# Designing a nanobody against an EthD family reductase

The target is a bacterial EthD family reductase.

Target sequence: MFKVIGIIKRPLGMDFDAFKTWWLTEHAPKVKQWPGLVKYTINLCTTPDQPFDGVAEVWFETRAAMDAVFDTPQGQYARAGATATASSLVILLSEEHPIVT

Starting nanobody, numbered sequentially rather than by an antibody scheme: QVQLVETGGGLVQAGGSLRLSCAASGRTSNIVRTAWFRQAPGTEREFVALIIWDGFTYYADSVKGRFVISRDNDKNMAYLQMNSLKSEDTAIYYCGAVVLTPGIVRVPGEGYEYWGQGTQVTVSS

A model of the two together, with the target as the first chain:
Amino acid sequence: MFKVIGIIKRPLGMDFDAFKTWWLTEHAPKVKQWPGLVKYTINLCTTPDQPFDGVAEVWFETRAAMDAVFDTPQGQYARAGATATASSLVILLSEEHPIVT
Amino acid sequence: QVQLVETGGGLVQAGGSLRLSCAASGRTSNIVRTAWFRQAPGTEREFVALIIWDGFTYYADSVKGRFVISRDNDKNMAYLQMNSLKSEDTAIYYCGAVVLTPGIVRVPGEGYEYWGQGTQVTVSS
């Protein structure tokens, strides 16, 4: 499978609990609307002192669907929200290689 | 490029109100976050409030319920309405902005790419 990975740190001035609430309640519903999305997971850091606050993972069956997602209105809408909120944002377009299933 | 200019600072008595304005010029259509910070002498910049492009707002605990951030996209303006002012609110107030960048996005530094020169707010007791 293919995966969009978003690595996010909260904006300067927002505490971790407020950021978690924003991500789960404001941002995640936008990502759920992505065309071709088959699975979606948010991984929140378990401690506040890490270089980032969490990692989003969005699965696609095909590379074509993954590569096109940010050309869709839904993909652009969610990316704008992540950019607007993050103090640091990294987006990876990746191919998943399961090692242990 | 984006340029930011703050206005509306001044001297006010405790319990009074002020409205700060942040005027943006240049390529303003790409601004996705605007925020207010403040700095008193001998301290680091302190977060006050932010507004993002979809209208979501967040406030520092010290100003929550007293300050209101807003924007007018047609005028490329952001505002900070400051009510029930206290002597502790005395500071230089700065607006900052983040723009949407194509591709993989890294938000540099303090998370704001552009800053105004600041406006002084002085609250007398």
């Amino acid at each position: 499978m293919f995966k969009v990975i978003g690595i996010i740190k909260r904006p300067l001035g927002m505490d971790f609990d407020a950021f978690k609430t924003w991500w789960l309640t404001e941002h995640a519903p936008k990502v759920k609307q992505w065309p071709g999305l088959v699975k979606y997971t948010i991984n929140l850091c378990t401690t506040p002192d890490q270089p980032f606050d969490g990692v989003a993972e969005v699965w696609f069956e095909t590379r074509a669907a993954m590569d096109a997602v940010f050309d869709t209105p839904q993909g652009q809408y969610a990316r704008a929200g992540a950019t607007a909120t993050a103090s640091s944002l990294v987006i990876l377009l990746s191919e998943e290689h399961p090692i242990v299933t | 490029q984006v340029q930011l200019v703050e206005t509306g600072g001044g001297l006010v008595q405790a319990g009074g109100s002020l409205r700060l304005s942040c005027a943006a010029s240049g390529r303003t259509s790409n601004i996705v976050r605007t925020a207010w910070f403040r700095q008193a002498p001998g301290t680091e910049r302190e977060f006050v409030a932010l507004i993002i492009w979809d209208g979501f707002t967040y406030y520092a605990d010290s100003v929550k319920g007293r300050f209101v951030i807003s924007r007018d996209n047609d005028k490329n303006m952001a505002y900070l309405q400051m009510n029930s002012l206290k002597s502790e609110d005395t500071a230089i107030y700065y607006c900052g902005a983040v723009v949407l960048t194509p591709g993989i996005v890294r938000v540099p530094g303090e998370g704001y790419e552009y800053w105004g020169q600041g406006t002084q707010v002085t609250v007398s007791s």

All structures and outcomes here are computed predictions, not experimental measurements.

## 1. Pro102Glu + Glu110Tyr

Neither of these residues in the binder's CDR3 loop makes lasting contact with the target. For predicted binding, is this variant an upgrade or a downgrade?

Neither; it is a sideways move. Glu102 finds no partner and Tyr110 only grazes the target's Ser87, which probably explains the indifference. The starting design remains the parent sequence.

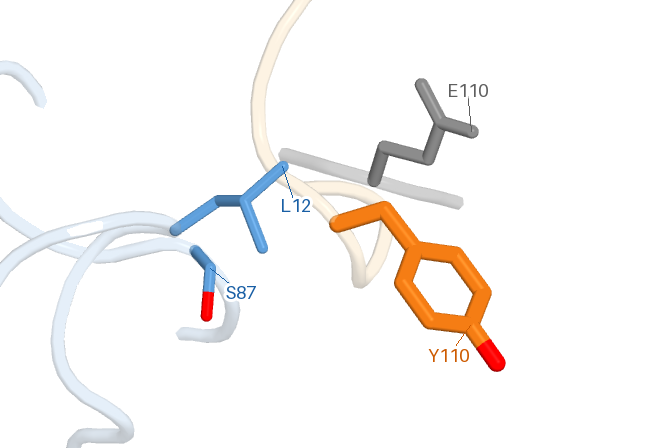
Glu110Tyr near target Leu12 and Ser87, with the old side chain gray, the new one orange and target residues blue. These views use one predicted model apiece and draw its polar contacts as dashes; the text counts only contacts that most of the models share.

## 2. Ile52Pro

Ile52, in CDR2, rests against the target's Ala84. What does proline here mean for predicted target engagement?

Probably weaker engagement, so the substitution is dropped. The variant cannot be placed reliably on the target. Proline restricts the backbone and lacks an amide hydrogen, so it may distort the loop.

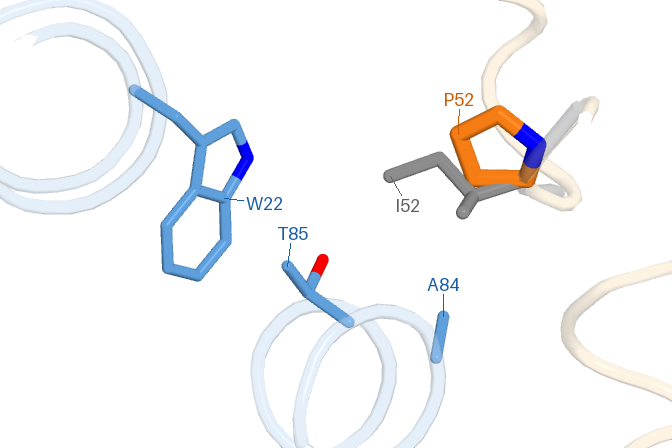
Ile52Pro laid onto the earlier pose, with target Trp22, Ala84 and Thr85.

## 3. Arg33Leu

Arg33, in CDR1, hydrogen-bonds to the backbone of target Ala84 and Thr85. Does leucine undermine what the parent sequence does well?

Yes, in the prediction it does, and Arg33 stays. No trustworthy binding arrangement emerges. Leucine's side chain cannot donate hydrogen bonds, so an anchor is presumably lost.

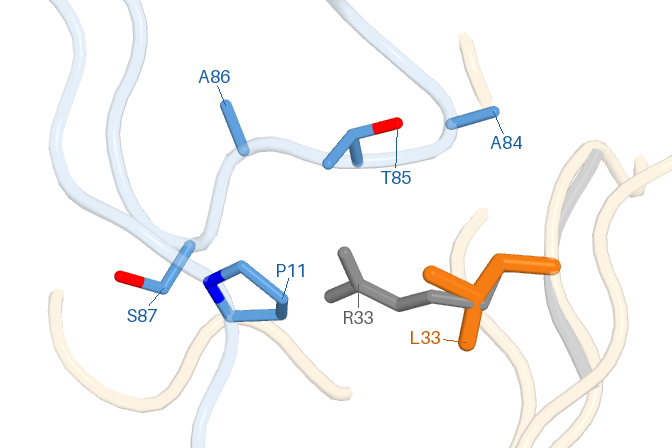
Arg33Leu laid onto the earlier pose, with target Pro11 and Ala84 through Ser87.

## 4. Ile104Leu + Gly109Ser

In CDR3, Ile104 brushes the target's Arg79, while Gly109 has no regular partner. Is this pair likely to harm predicted binding?

No, it is likely beneficial, and the variant becomes the parent sequence. Leu104 lies against target Ile91 and Leu93 and forms a backbone hydrogen bond with Ile91. Ser109 stays unengaged, and the binder's Trp53 loses contact with target Ala84. Reaching a hydrophobic strand plausibly explains the gain, though neither substitution is tested alone.

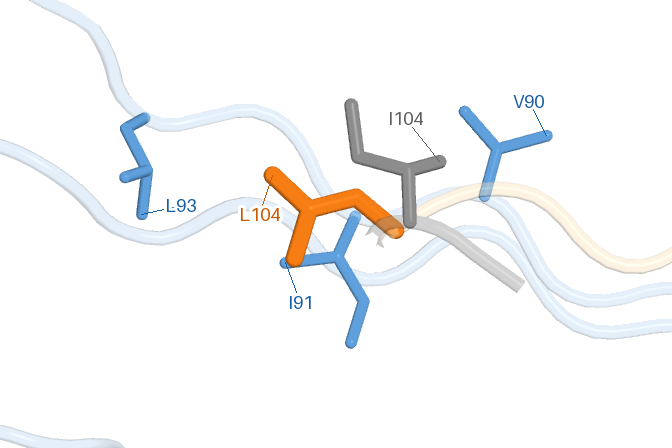
Ile104Leu with target Val90, Ile91 and Leu93.

## 5. Trp53Leu + Tyr58Trp

In CDR2, Trp53 covers target Tyr77, Ala80 and Gly81 and hydrogen-bonds to the Ala80 backbone. Tyr58 meets target Met14 and Ala18 and hydrogen-bonds to Asp15. Do these substitutions affect binding?

They seem to: predicted binding weakens sharply, and both are discarded. The placement on the target becomes uncertain. Losing a flat ring at 53 or crowding position 58 could each be responsible.

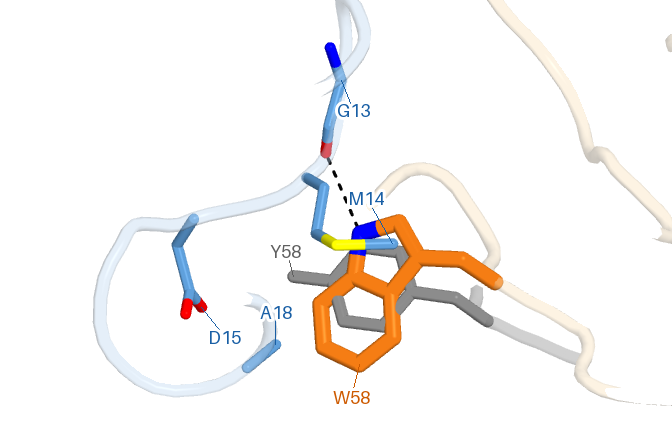
Tyr58Trp with target Gly13, Met14, Asp15 and Ala18.

## 6. Trp53Phe

Now Trp53 changes alone, on the same helical patch of target Tyr77, Ala80 and Gly81. Is this variant expected to bind less well than the parent sequence?

No; far better binding is predicted, and Phe53 is carried forward. It keeps those neighbours and adds target Ala84. The hydrogen bond to Ala80 goes, as does the one from binder Arg33 to target Thr85. A smaller ring probably sits more snugly on the shallow alanine and glycine surface.

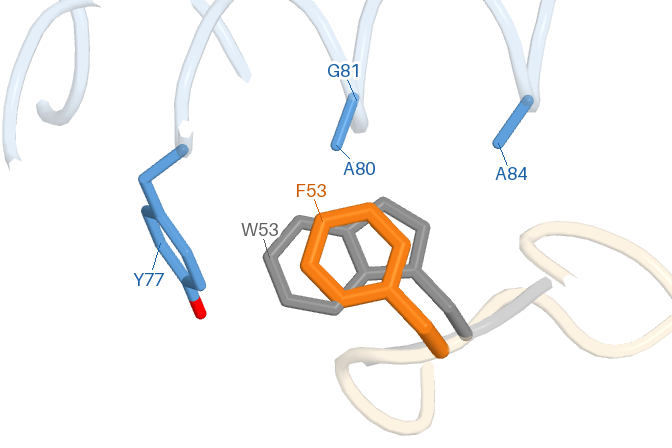
Trp53Phe with target Tyr77, Ala80, Gly81 and Ala84.

## 7. Pro102Lys

In the current parent sequence, Pro102 just reaches the target's Arg79. Is lysine a predicted upgrade or downgrade?

A large downgrade, so proline stays. Lys102 makes the same faint contact, which explains little. Positive charge near Arg79 may be the problem, since glutamate was tolerated here in an earlier, paired variant.

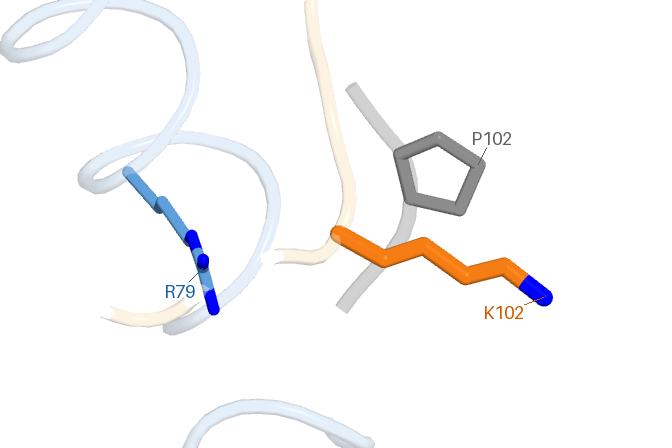
Pro102Lys with target Arg79.

## 8. Leu50Ile

Leu50, in CDR2, lightly contacts target Pro11 and Met14. What consequence would you predict from swapping in its isomer?

Much weaker engagement is predicted; leucine is retained. Ile50 skims only Met14. So small a contact change hardly accounts for the drop, though branching nearer the backbone might disturb neighbouring binder residues.

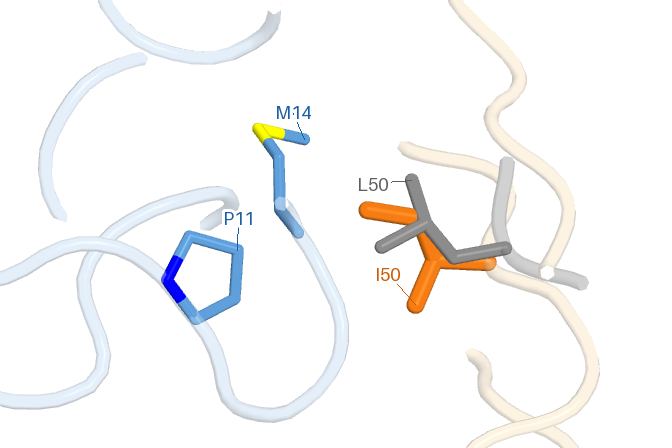
Leu50Ile with target Pro11 and Met14.

## 9. Val105Phe + Tyr112Ser

In CDR3, Val105 grazes target Arg79, Leu89 and Ile91, and Tyr112 has no consistent partner. Does this pair undermine the parent sequence's modelled binding?

No, it builds on it and becomes the new parent sequence. Phe105 lies on target Ile91 and Leu93, its backbone hydrogen-bonding with Ile91, while binder Val107 gains a backbone bond with target Leu89. Binder Leu104 now sits against target Phe70 and Arg79. The large ring may hold the loop alongside the strand, although Ser112, still out of contact, could contribute indirectly.

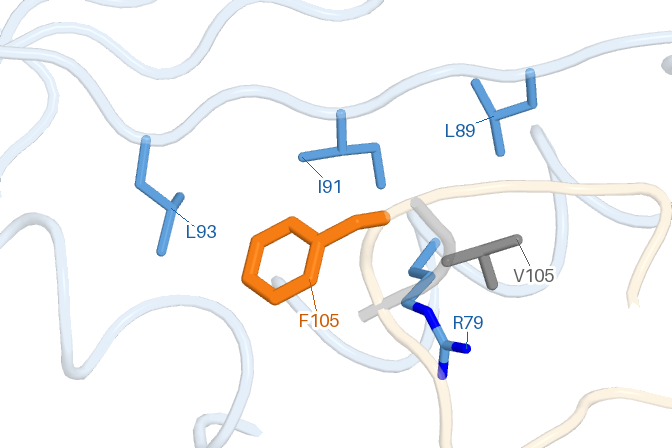
Val105Phe with target Arg79, Leu89, Ile91 and Leu93.

## 10. Phe105Leu

Phe105 engages target Ile91 and Leu93, with a backbone bond to the former. Is leucine likely to be harmful to predicted binding?

Yes, likely harmful, and Phe105 stays. Leu105 leaves the strand and only brushes target Phe70, Asp71 and Arg79. Binder Val107 releases target Leu89, and binder Leu104 releases Phe70. Hydrophobicity alone seems insufficient: neither valine nor leucine secures the strand as the ring does.

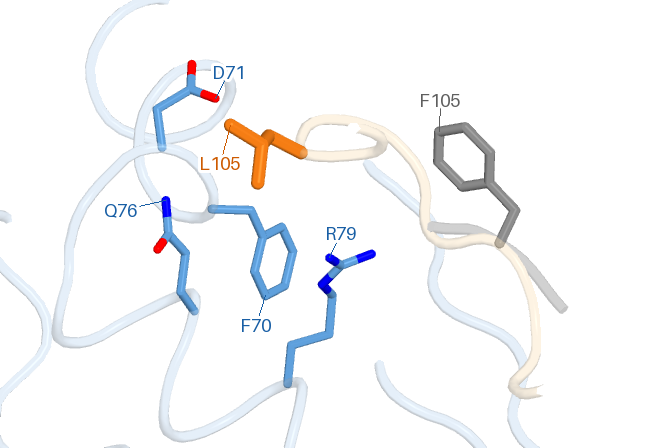
Phe105Leu, the old binder laid onto the new pose, with target Phe70, Asp71, Gln76 and Arg79.

## 11. Tyr58Ile + Gly103Leu

Tyr58 contacts target Met14, Asp15 and Ala18, while the backbone of Gly103, in CDR3, hydrogen-bonds to target Arg79. Does changing both affect binding?

It seems to: modelled binding falls steeply, and neither is kept. Ile58 retains only Met14, and Leu103 merely skims Arg79. Binder Phe37, Phe56 and Phe105 also lose interactions. Removing tyrosine's hydroxyl or glycine's flexibility could each loosen the interface.

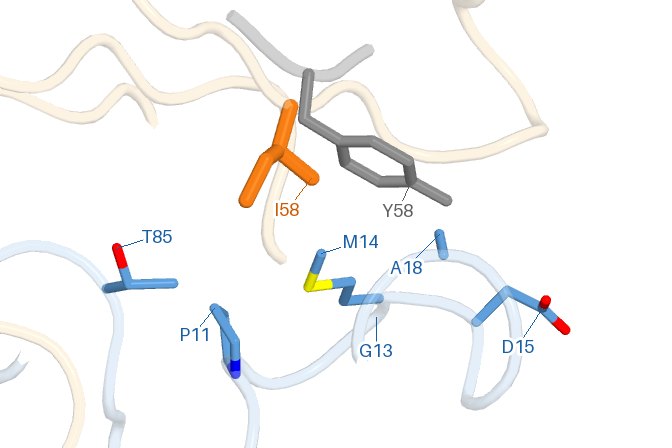
Tyr58Ile with target Pro11, Gly13, Met14, Asp15, Ala18 and Thr85.

## 12. Phe56Ala + Pro108Asp

Phe56, in CDR2, nestles against target Met14, Trp22 and Glu26. Pro108, in CDR3, lightly meets target Ser87 and Ser88. Is this variant expected to bind less well than the parent sequence?

Yes, predicted binding is much weaker, so the parent sequence stands. Ala56 loses its contacts, while Asp108 touches what proline did. Binder Arg106 gains target Val90, but binder Tyr58 loses Asp15 and Ala18, and Gly103 loses its bond to Arg79. The missing ring is a likely cause, though this pair cannot establish that.

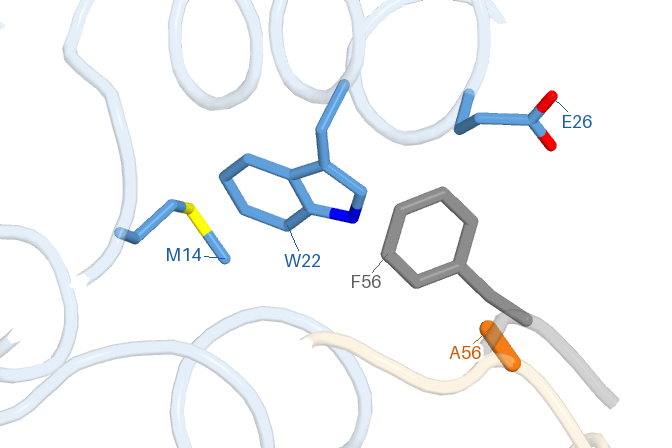
Phe56Ala with target Met14, Trp22 and Glu26.

## 13. Phe56Asn

Here Phe56 alone changes, beside target Met14, Trp22 and Glu26. Does the prediction make this an upgrade or a downgrade?

A large downgrade; Phe56 stays. Asn56 hydrogen-bonds to Glu26 but abandons Met14 and Trp22. Binder Pro108 gains target Leu89, yet Tyr58 again loses Asp15 and Ala18, and Phe105 loses its bond to Ile91. A polar link apparently cannot replace nonpolar burial here.

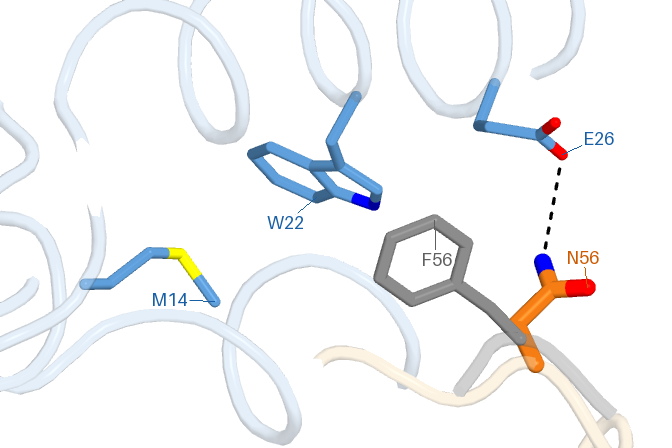
Phe56Asn with target Met14, Trp22 and Glu26.

## 14. Leu100Val + Pro108Asn

In CDR3, Leu100 spans target Arg79, Ala80 and Thr83, and Pro108 skims target Ser87 and Ser88. What should happen to predicted engagement?

It probably weakens, and the pair is set aside. The binder shifts: Val100 keeps only Thr83, while Asn108 reaches target Val90 and Ile91, hydrogen-bonding to the latter's backbone. Binder Thr101 and Gly103 lose their bonds to Arg79, and Val32 loses Thr83. The new strand contacts seem not to repay the losses on the helix.

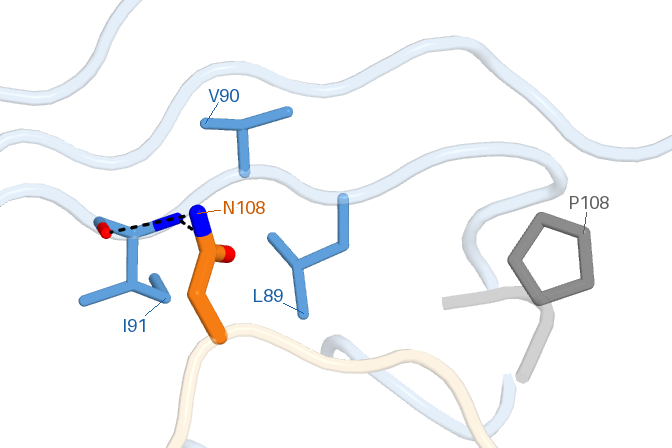
Pro108Asn, the old binder laid onto the new pose, with target Leu89, Val90 and Ile91.

## 15. Phe53Tyr + Val107Leu

Phe53 covers target Tyr77, Ala80, Gly81 and Ala84. Val107 contacts target Thr83 and Leu89, pairing backbones with Leu89. Does this variant undermine predicted binding?

No, it keeps pace, without replacing the parent sequence. Leu107 preserves valine's contacts. Tyr53 gives up Ala84 but hydrogen-bonds to the Tyr77 and Gly81 backbones. Binder Asp54 comes near the like-charged target Glu26, while binder Gly103 loses its Arg79 bond and Leu104 loses Phe70. Gains and losses may cancel.

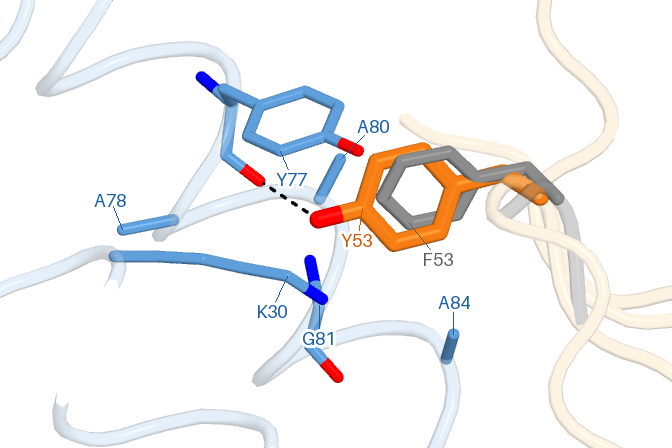
Phe53Tyr with target Lys30, Tyr77, Ala78, Ala80, Gly81 and Ala84.

## 16. Asp54Lys

Asp54, in CDR2, forms a salt bridge with the target's Lys30. Is reversing its charge likely to be harmful to modelled binding?

Yes, likely very harmful, and Asp54 stays. The variant has no dependable placement, presumably because attraction to Lys30 becomes repulsion.

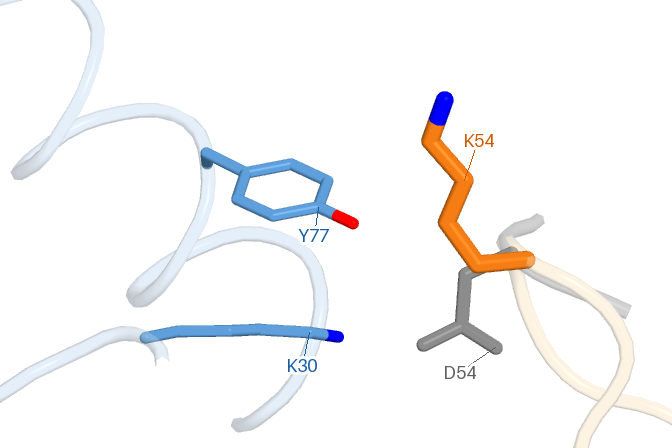
Asp54Lys with target Lys30 and Tyr77.

## What does this target want from a binder?

The best design is variant 9, carrying Trp53Phe + Ile104Leu + Val105Phe + Gly109Ser + Tyr112Ser. It is predicted to bind far better than the start, with a confidently modelled interface.

Final sequence: QVQLVETGGGLVQAGGSLRLSCAASGRTSNIVRTAWFRQAPGTEREFVALIIFDGFTYYADSVKGRFVISRDNDKNMAYLQMNSLKSEDTAIYYCGAVVLTPGLFRVPSEGSEYWGQGTQVTVSS

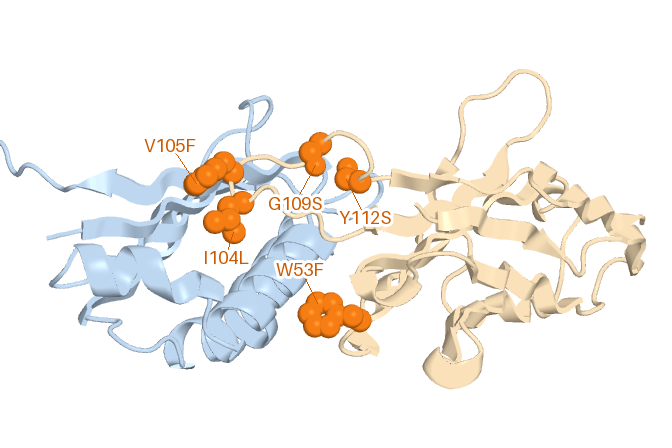
The final complex, target pale blue and binder pale orange, with side chains that differ from the start as orange spheres.

The predictions favor well-fitted aromatic rings at three binder positions: a compact one at 53 over the target's Tyr77–Ala84 helix, Phe56 against Met14 and Trp22, and Phe105 on Ile91 and Leu93. Backbone pairing by binder residues 105 and 107 extends the hold along that strand.

They also favor keeping the binder's Arg33 for the target backbone at Ala84, Asp54 opposite Lys30, and Leu50 beside Pro11. Leu100, Gly103, Leu104 and Tyr58 look useful too, though they were changed only in pairs.

They disfavor proline at 52, lysine at 54 or 102, small or polar residues at 56, and smaller aliphatic side chains at 105. On this target, an added hydrogen bond is not expected to make up for lost hydrophobic fit.